User: The target is a HIT domain-containing protein from Embleya.

Target sequence: MPGSGGPGAVSDSCLFCRPGAPDNELVRTAPEIGAGCYVRRDNFPAFVGHVEIVPYRHVERLSDLTAQEWAGMGELLKFIADECFPEHCDTNAYNVGGNVGVPAGQSQPHAHLHVIPRRAGDVADPLGGIRAAFPNFAPHTW

Starting binder: SREEEVKELSKKLQEKADQNLEAFRLLRKTVKAGYKPDDPLYQKRMKKIEELADEIQKYIELIFQ

Modelled complex:
Amino acid sequence: MPGSGGPGAVSDSCLFCRPGAPDNELVRTAPEIGAGCYVRRDNFPAFVGHVEIVPYRHVERLSDLTAQEWAGMGELLKFIADECFPEHCDTNAYNVGGNVGVPAGQSQPHAHLHVIPRRAGDVADPLGGIRAAFPNFAPHTW
Amino acid sequence: SREEEVKELSKKLQEKADQNLEAFRLLRKTVKAGYKPDDPLYQKRMKKIEELADEIQKYIELIFQ
């Protein structure tokens, strides 16, 4: 019987519920220390090397992750920075972020955290980072 | 104990994930060599990826049952 959700929440219909499937390439699992999450390649990367950290559990919101799943996110972020990103960025620079809820741009009802490597010159003006996506952003201090 | 069982299942999951990553690498080599999706070699590589993904999912279900 399906155990992960309500009607239409069959795990084989959710991309993120099938790590290692052809459209969901695994990069790393978080075994003993951070069990509960994995890293996948983004299919439509914002920059080369864009990956996502995803809980195995079909949970919709990042705020609903368990403390152990959040610890796994942290261990996998360190793995990404140490092992994955030296090939994709010059100075180990990256953005980390999630979209929680449809108004914030969440397109899949399975929580995931984006990790996007950055290089010098990849945009004209990187100041503000993720804040530059919002209409009240002004390139000034806080 | 359940804790020991989860630790052993997690190790097996990691082994299958490593095999799956290698299967993707092999598919990429096959594509680079010019094989198309309708070629039997391409389909063999894809089938292996799908089989490993099914095994990975079974271990995940056992861990989070």
């Amino acid at each position: 019987m399906p155990g992960s959700g309500g009607p239409g929440a069959v795990s084989d219909s959710c991309l993120f519920c099938r790590p290692g499937a052809p459209d969901n390439e695994l990069v790393r699992t978080a075994p003993e220390i951070g069990a509960g999450c994995y890293v996948r390649r983004d299919n439509f990367p914002a920059f080369v090397g864009h990956v996502e950290i995803v809980p195995y559990r079909h949970v919709e919101r990042l705020s609903d992750l368990t403390a152990q799943e959040w610890a796994g996110m942290g261990e996998l972020l360190k793995f990404i920075a140490d092992e994955c990103f030296p090939e994709h960025c010059d100075t180990n620079a990256y953005n980390v972020g999630g979209n929680v809820g449809v108004p914030a741009g969440q397109s899949q009802p399975h929580a995931h955290l984006h990790v996007i490597p950055r290089r010098a010159g990849d945009v004209a003006d990187p100041l503000g980072g993720i804040r530059a996506a919002f209409p009240n952003f002004a390139p000034h201090t806080w | 104990s359940r804790e020991e069982e989860v630790k052993e299942l997690s190790k097996k999951l990691q082994e299958k994930a490593d095999q799956n990553l290698e299967a993707f690498r092999l598919l990429r080599k096959t594509v680079k060599a010019g094989y198309k999706p309708d070629d039997p070699l391409y389909q063999k590589r894809m089938k292996k990826i799908e089989e490993l993904a099914d095994e990975i999912q079974k271990y995940i279900e056992l861990i989070f049952q």

Advisor: All structures and effects discussed here are computed predictions, with no experimental testing behind them.

User: What does L13R do to the binder?

Advisor: It is predicted to be very harmful. Leu13, in the binder's first helix, packs against the target's Tyr56, whereas the arginine candidate has no reliable pose. A long, charged side chain probably suits this hydrophobic contact poorly.

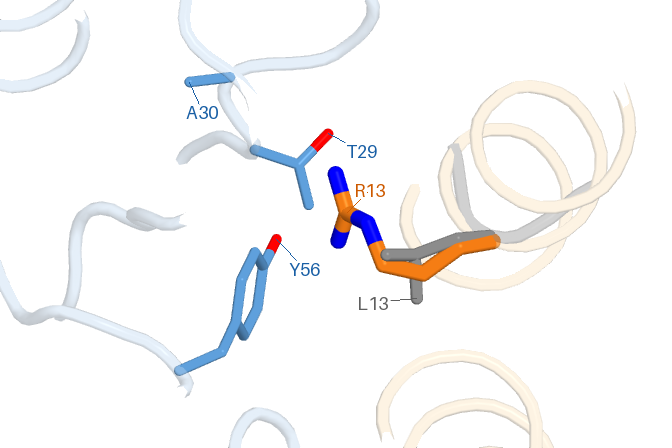
L13R overlaid on the template's pose near target Thr29, Ala30 and Tyr56, with the old side chain gray, the new one orange and target residues blue. These views use one predicted model apiece and draw its polar contacts as dashes; the discussion ignores those that don't recur across predictions.

User: And the opposite charge, L13E?

Advisor: Predicted affinity falls sharply, again without a dependable pose. Since both charges fare badly, the likely problem is losing the nonpolar surface against the target's Tyr56. The starting design remains the template.

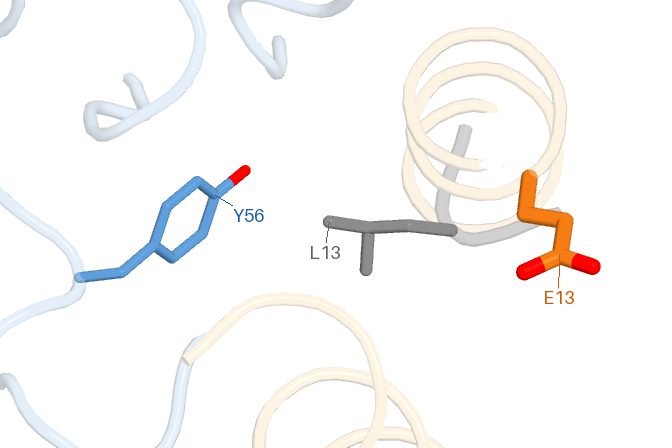
L13E overlaid on the template's pose beside target Tyr56.

User: How about E50R, in the second helix?

Advisor: It is predicted to be harmless, with no gain. Glutamate and arginine both rest against the target's Pro22, presumably through their carbon stems, so the sign of the charge seems unimportant. The template keeps Glu50.

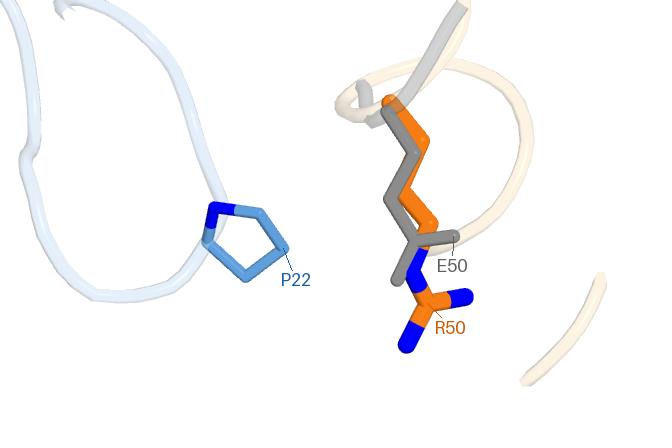
E50R with target Pro22.

User: What happens with A17Y/L21I/R28H?

Advisor: The combination is predicted to impair binding severely. In the template, Ala17 grazes the target's Leu26 and Thr29, Leu21 packs against its Val27, and Arg28 forms a salt bridge with its Glu25. The candidate cannot be placed with confidence. Tyrosine might crowd the interface and histidine might give up the salt bridge, but the effects cannot be separated.

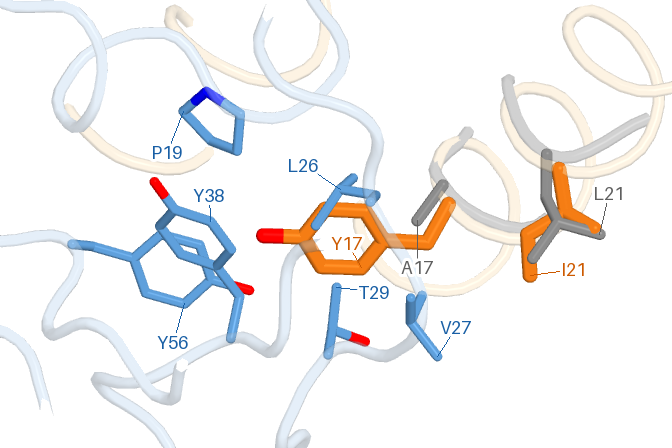
L21I and A17Y overlaid on the template's pose among target Pro19, Leu26, Val27, Thr29, Tyr38 and Tyr56.

User: What about F24Y?

Advisor: Predicted affinity holds steady, so the template stays. The binder's Phe24 lies against Gly20, Pro22 and Glu25 in a target loop. Tyrosine keeps the Glu25 contact and hydrogen bonds to the backbone of Ala21 and Asp23, perhaps just offsetting the packing it loses.

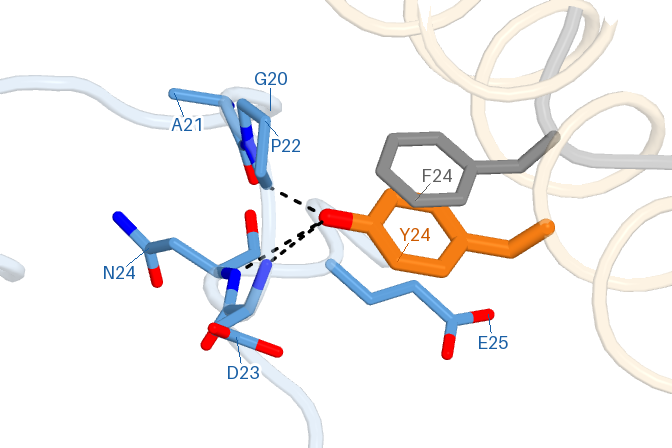
F24Y beside the target loop from Gly20 to Glu25.

User: And F24R?

Advisor: This mutation is predicted to improve binding, and the candidate becomes the template. Arg24 still packs against the target's Pro22 and Glu25, and adds hydrogen bonds to the backbone of Gly20, Ala21 and Pro22. Its several donor groups plausibly suit the loop's carbonyls, while its stem preserves packing. Elsewhere, binder Gln14 gains a hydrogen bond to target Thr29's backbone, and binder Ala17 and Leu21 settle against target Leu26 and Glu25, respectively.

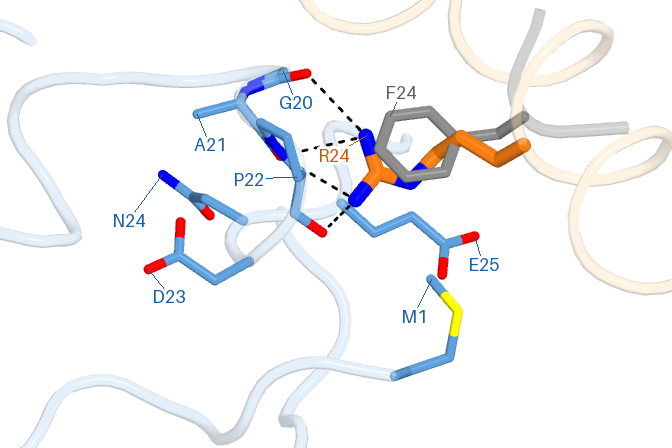
F24R with target Met1 and Gly20 through Glu25.

User: Does D18E matter?

Advisor: Yes, it is predicted to be harmful and is not kept. Neither acid at binder position 18 touches the target consistently. The binder loses Gln14's hydrogen bond to target Thr29 and Leu21's packing on target Val27, though the contacts do not reveal why.

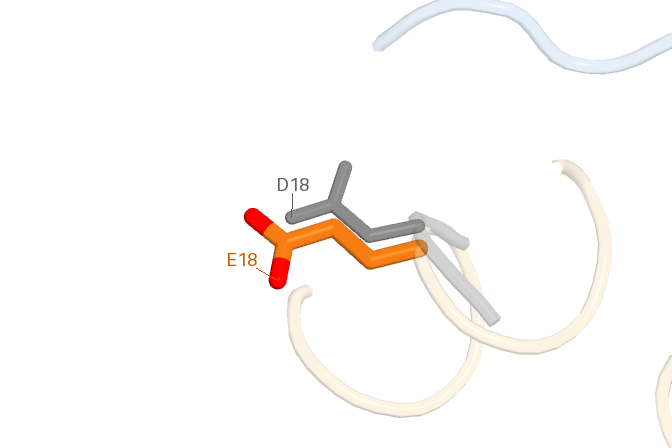
D18E, with no target residue near enough to be drawn.

User: What does L21I do on its own?

Advisor: Predicted affinity rises, giving a new template. Leucine touches the target's Glu25 and Val27, while isoleucine packs against Leu26 and Val27, a more hydrophobic pair that its branched shape may fit better. The pose also shifts: binder Leu13 moves from target Thr29 to Tyr56, Gln14 loses its bond to Thr29's backbone, and Ala17 leaves target Leu26. The earlier triple mutation evidently concealed a useful change.

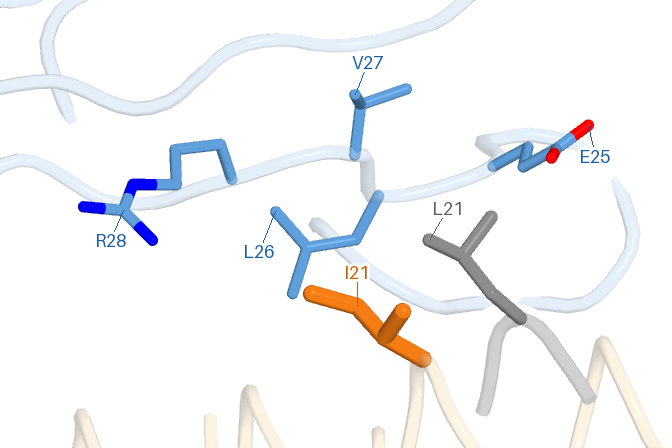
L21I with target Glu25, Leu26, Val27 and Arg28.

User: How does E61R fare?

Advisor: It is predicted to be neutral and is not adopted. The binder's Glu61 only brushes the target's Val10. Arginine packs against it and forms a salt bridge with target Asp12, but an exposed ion pair may earn little because it competes with water.

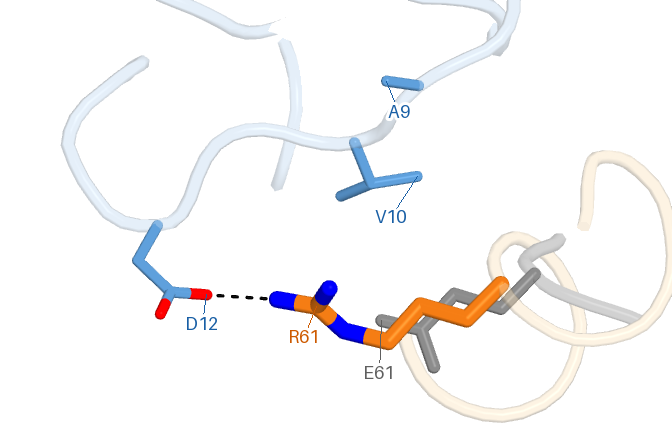
E61R with target Ala9, Val10 and Asp12.

User: What about D18E/R28K/F64Y?

Advisor: Together they are predicted to be helpful, and all three enter the template. Glu18 still makes no lasting target contact. Lys28 retains arginine's salt bridge with target Glu25, although it sits near the target's like-charged Arg41. Tyr64 packs against target Tyr56 and Arg57, as phenylalanine does. These contacts do not explain the gain, and no single mutation can be credited, particularly as D18E alone is predicted to be harmful in an earlier template.

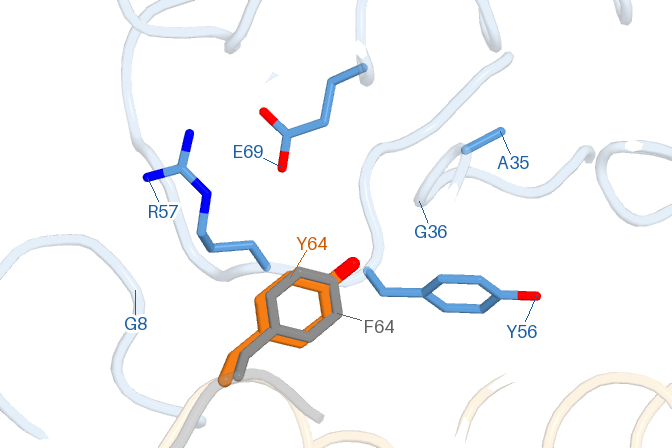
F64Y with target Gly8, Ala35, Gly36, Tyr56, Arg57 and Glu69.

User: What if I21L restores the leucine?

Advisor: The reversal is predicted to impair binding. Leucine keeps the contact with the target's Val27 but loses Leu26, supporting the idea that isoleucine's shape fits this patch better. Ile21 stays.

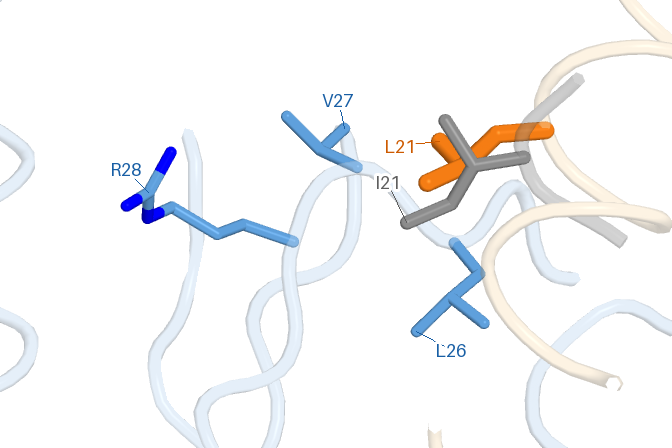
I21L with target Leu26, Val27 and Arg28.

User: And Q57F?

Advisor: Predicted affinity is essentially unchanged, so Gln57 remains. This binder glutamine packs against and hydrogen bonds to the target's Arg18. Phenylalanine spreads across target Val10, Ser11, Asp12, Cys17 and Arg18 but cannot make that bond, and binder Gln14 loses its bond to target Thr29. Broader packing may simply balance the lost polar contacts.

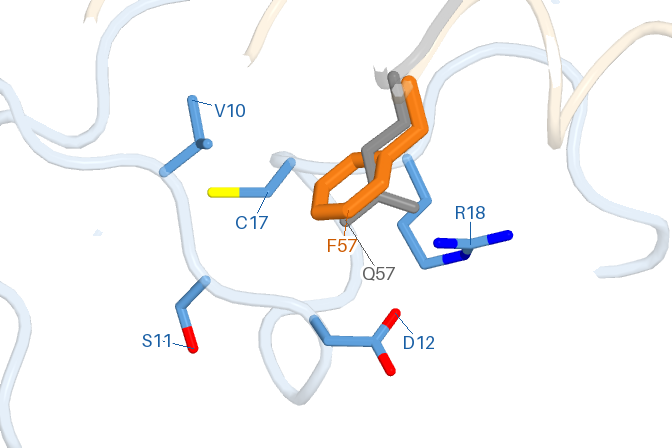
Q57F with target Val10, Ser11, Asp12, Cys17 and Arg18.

User: What comes of K11A/K28V/Y64W?

Advisor: Predicted affinity falls, and the template stands. Binder position 11 has no stable target contact either way. Val28 gives up the salt bridge to target Glu25, while Trp64 keeps target Tyr56 and Arg57 and adds Gly36. Binder Ser10 and Ala17 also gain packing on target Ile33 and Thr29, respectively. The missing salt bridge is a plausible cause, but it is not isolated.

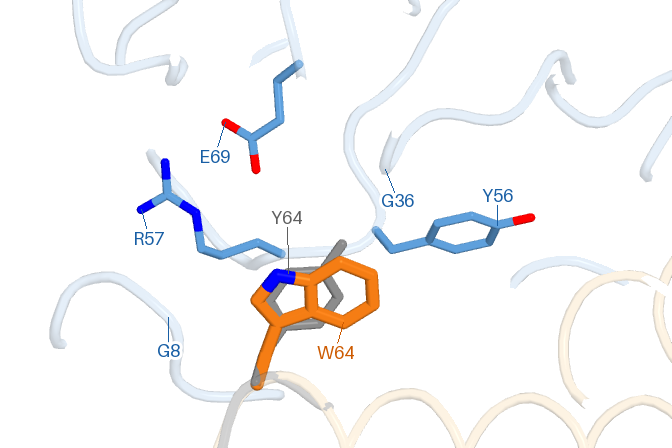
Y64W with target Gly8, Gly36, Tyr56, Arg57 and Glu69.

User: How about R24H/I60D/E61L?

Advisor: This set is predicted to be harmful and is left out. His24 still packs on the target loop, hydrogen bonding to the backbone of Gly20 and Ala21 instead of Ala21 and Pro22. Asp60 keeps isoleucine's contact with target Tyr56 but loses Pro19. Leu61 picks up target Val10, and binder Ile49, Ile56 and Gln57 also gain contacts. Putting a charge on the hydrophobic patch at position 60 may outweigh these additions, though the other mutations could contribute.

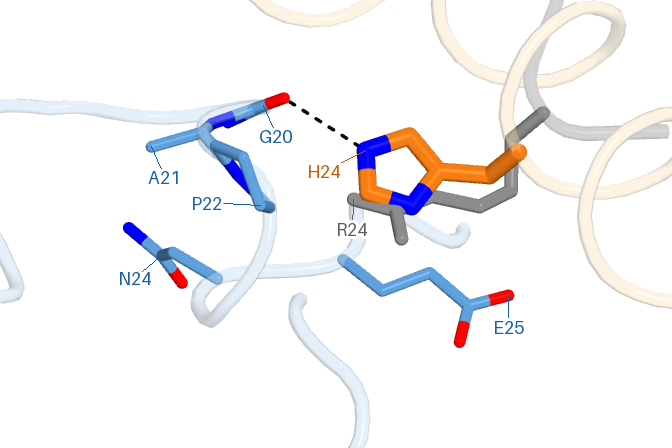
R24H with target Gly20, Ala21, Pro22, Asn24 and Glu25.

User: What does I49R/E50K/E61K do?

Advisor: It is predicted to impair binding, so none is kept. Arg49 packs against the target's Pro22, which isoleucine only skims, but Lys50, Arg24 and Met46 of the binder all lose their packing there. Lys61 reaches target Val10 and forms a salt bridge with Asp12. Binder Gln14 switches its hydrogen bond from target Thr29 to Ala30's backbone. Disturbed packing around Pro22 may be the cost, with no one mutation clearly responsible.

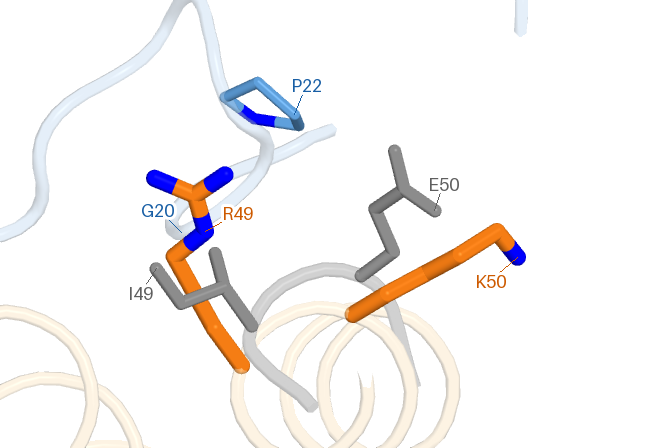
I49R and E50K with target Gly20 and Pro22.

User: And E18D/I21P/R24A?

Advisor: Predicted affinity drops steeply, and no credible pose emerges. Binder position 18 has no regular target contact to lose, but proline replaces the isoleucine against target Leu26 and Val27 and could distort the first helix. Alanine cannot supply Arg24's hydrogen bonds to the target loop. Either loss could matter, and the template is retained.

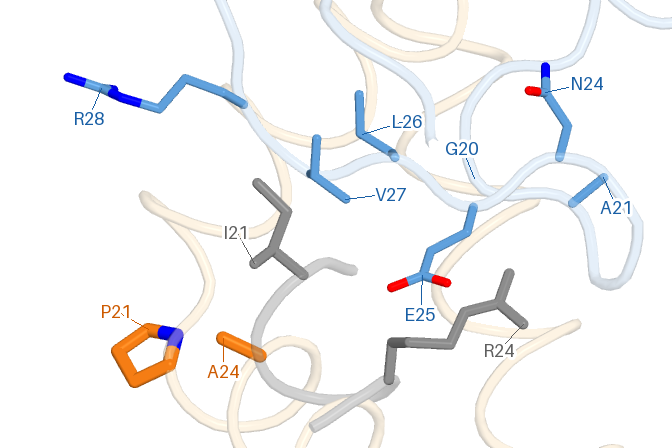
R24A and I21P overlaid on the template's pose near target Gly20, Ala21 and Asn24 through Arg28.

User: What about I56M?

Advisor: It is predicted to be harmless but no better, so Ile56 stays. Methionine packs against the target's Pro19 and Leu26, which isoleucine hardly reaches, and binder Ile21 gains contact with target Arg28. Why the extra packing brings no benefit is unclear.

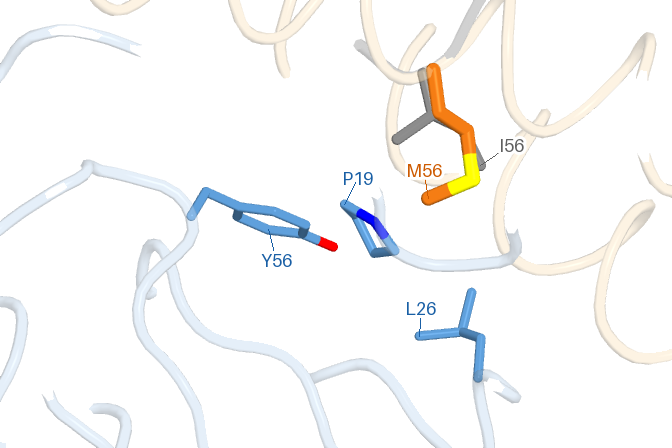
I56M with target Pro19, Leu26 and Tyr56.

User: Which design comes out best, and what does this target want?

Advisor: The best carries D18E/L21I/F24R/R28K/F64Y. It has a confidently modelled interface and is predicted to bind far better than the starting design.

Final binder: SREEEVKELSKKLQEKAEQNIEARRLLKKTVKAGYKPDDPLYQKRMKKIEELADEIQKYIELIYQ

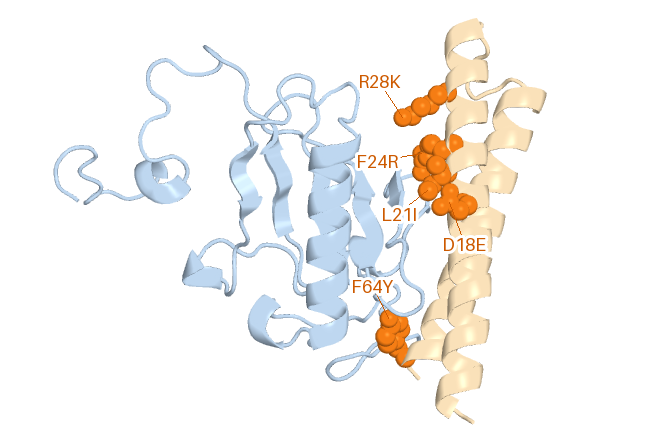
The final complex, with the target pale blue, the binder pale orange and side chains that differ from the start as orange spheres.

On the binder's first helix, the predictions favor leucine at 13 against target Tyr56, isoleucine at 21 against target Leu26 and Val27, and arginine at 24 to pack on the target loop and bond to its backbone. A positive residue at 28 appears to suit target Glu25. Binder Gln14 and Asn20 add hydrogen bonds to target Thr29 and Gly20, respectively.

On the second helix, the favored design sets Met46, Glu50 and Ala53 against the target's Gly20 to Pro22, and Asp54 and Gln57 against its Arg18. Hydrophobic Ile60 and aromatic Tyr64 flank target Tyr56. Single mutations at binder positions 50, 56, 57 and 61 leave predicted affinity about level, even when they add contacts.

The predictions argue most clearly against a charge at binder position 13 and a return to leucine at 21. More tentatively, because the evidence comes from combined mutations, they disfavor bulk at 17, proline at 21, alanine at 24, an acid at 60, losing the salt bridge at 28 and disrupting the packing around target Pro22.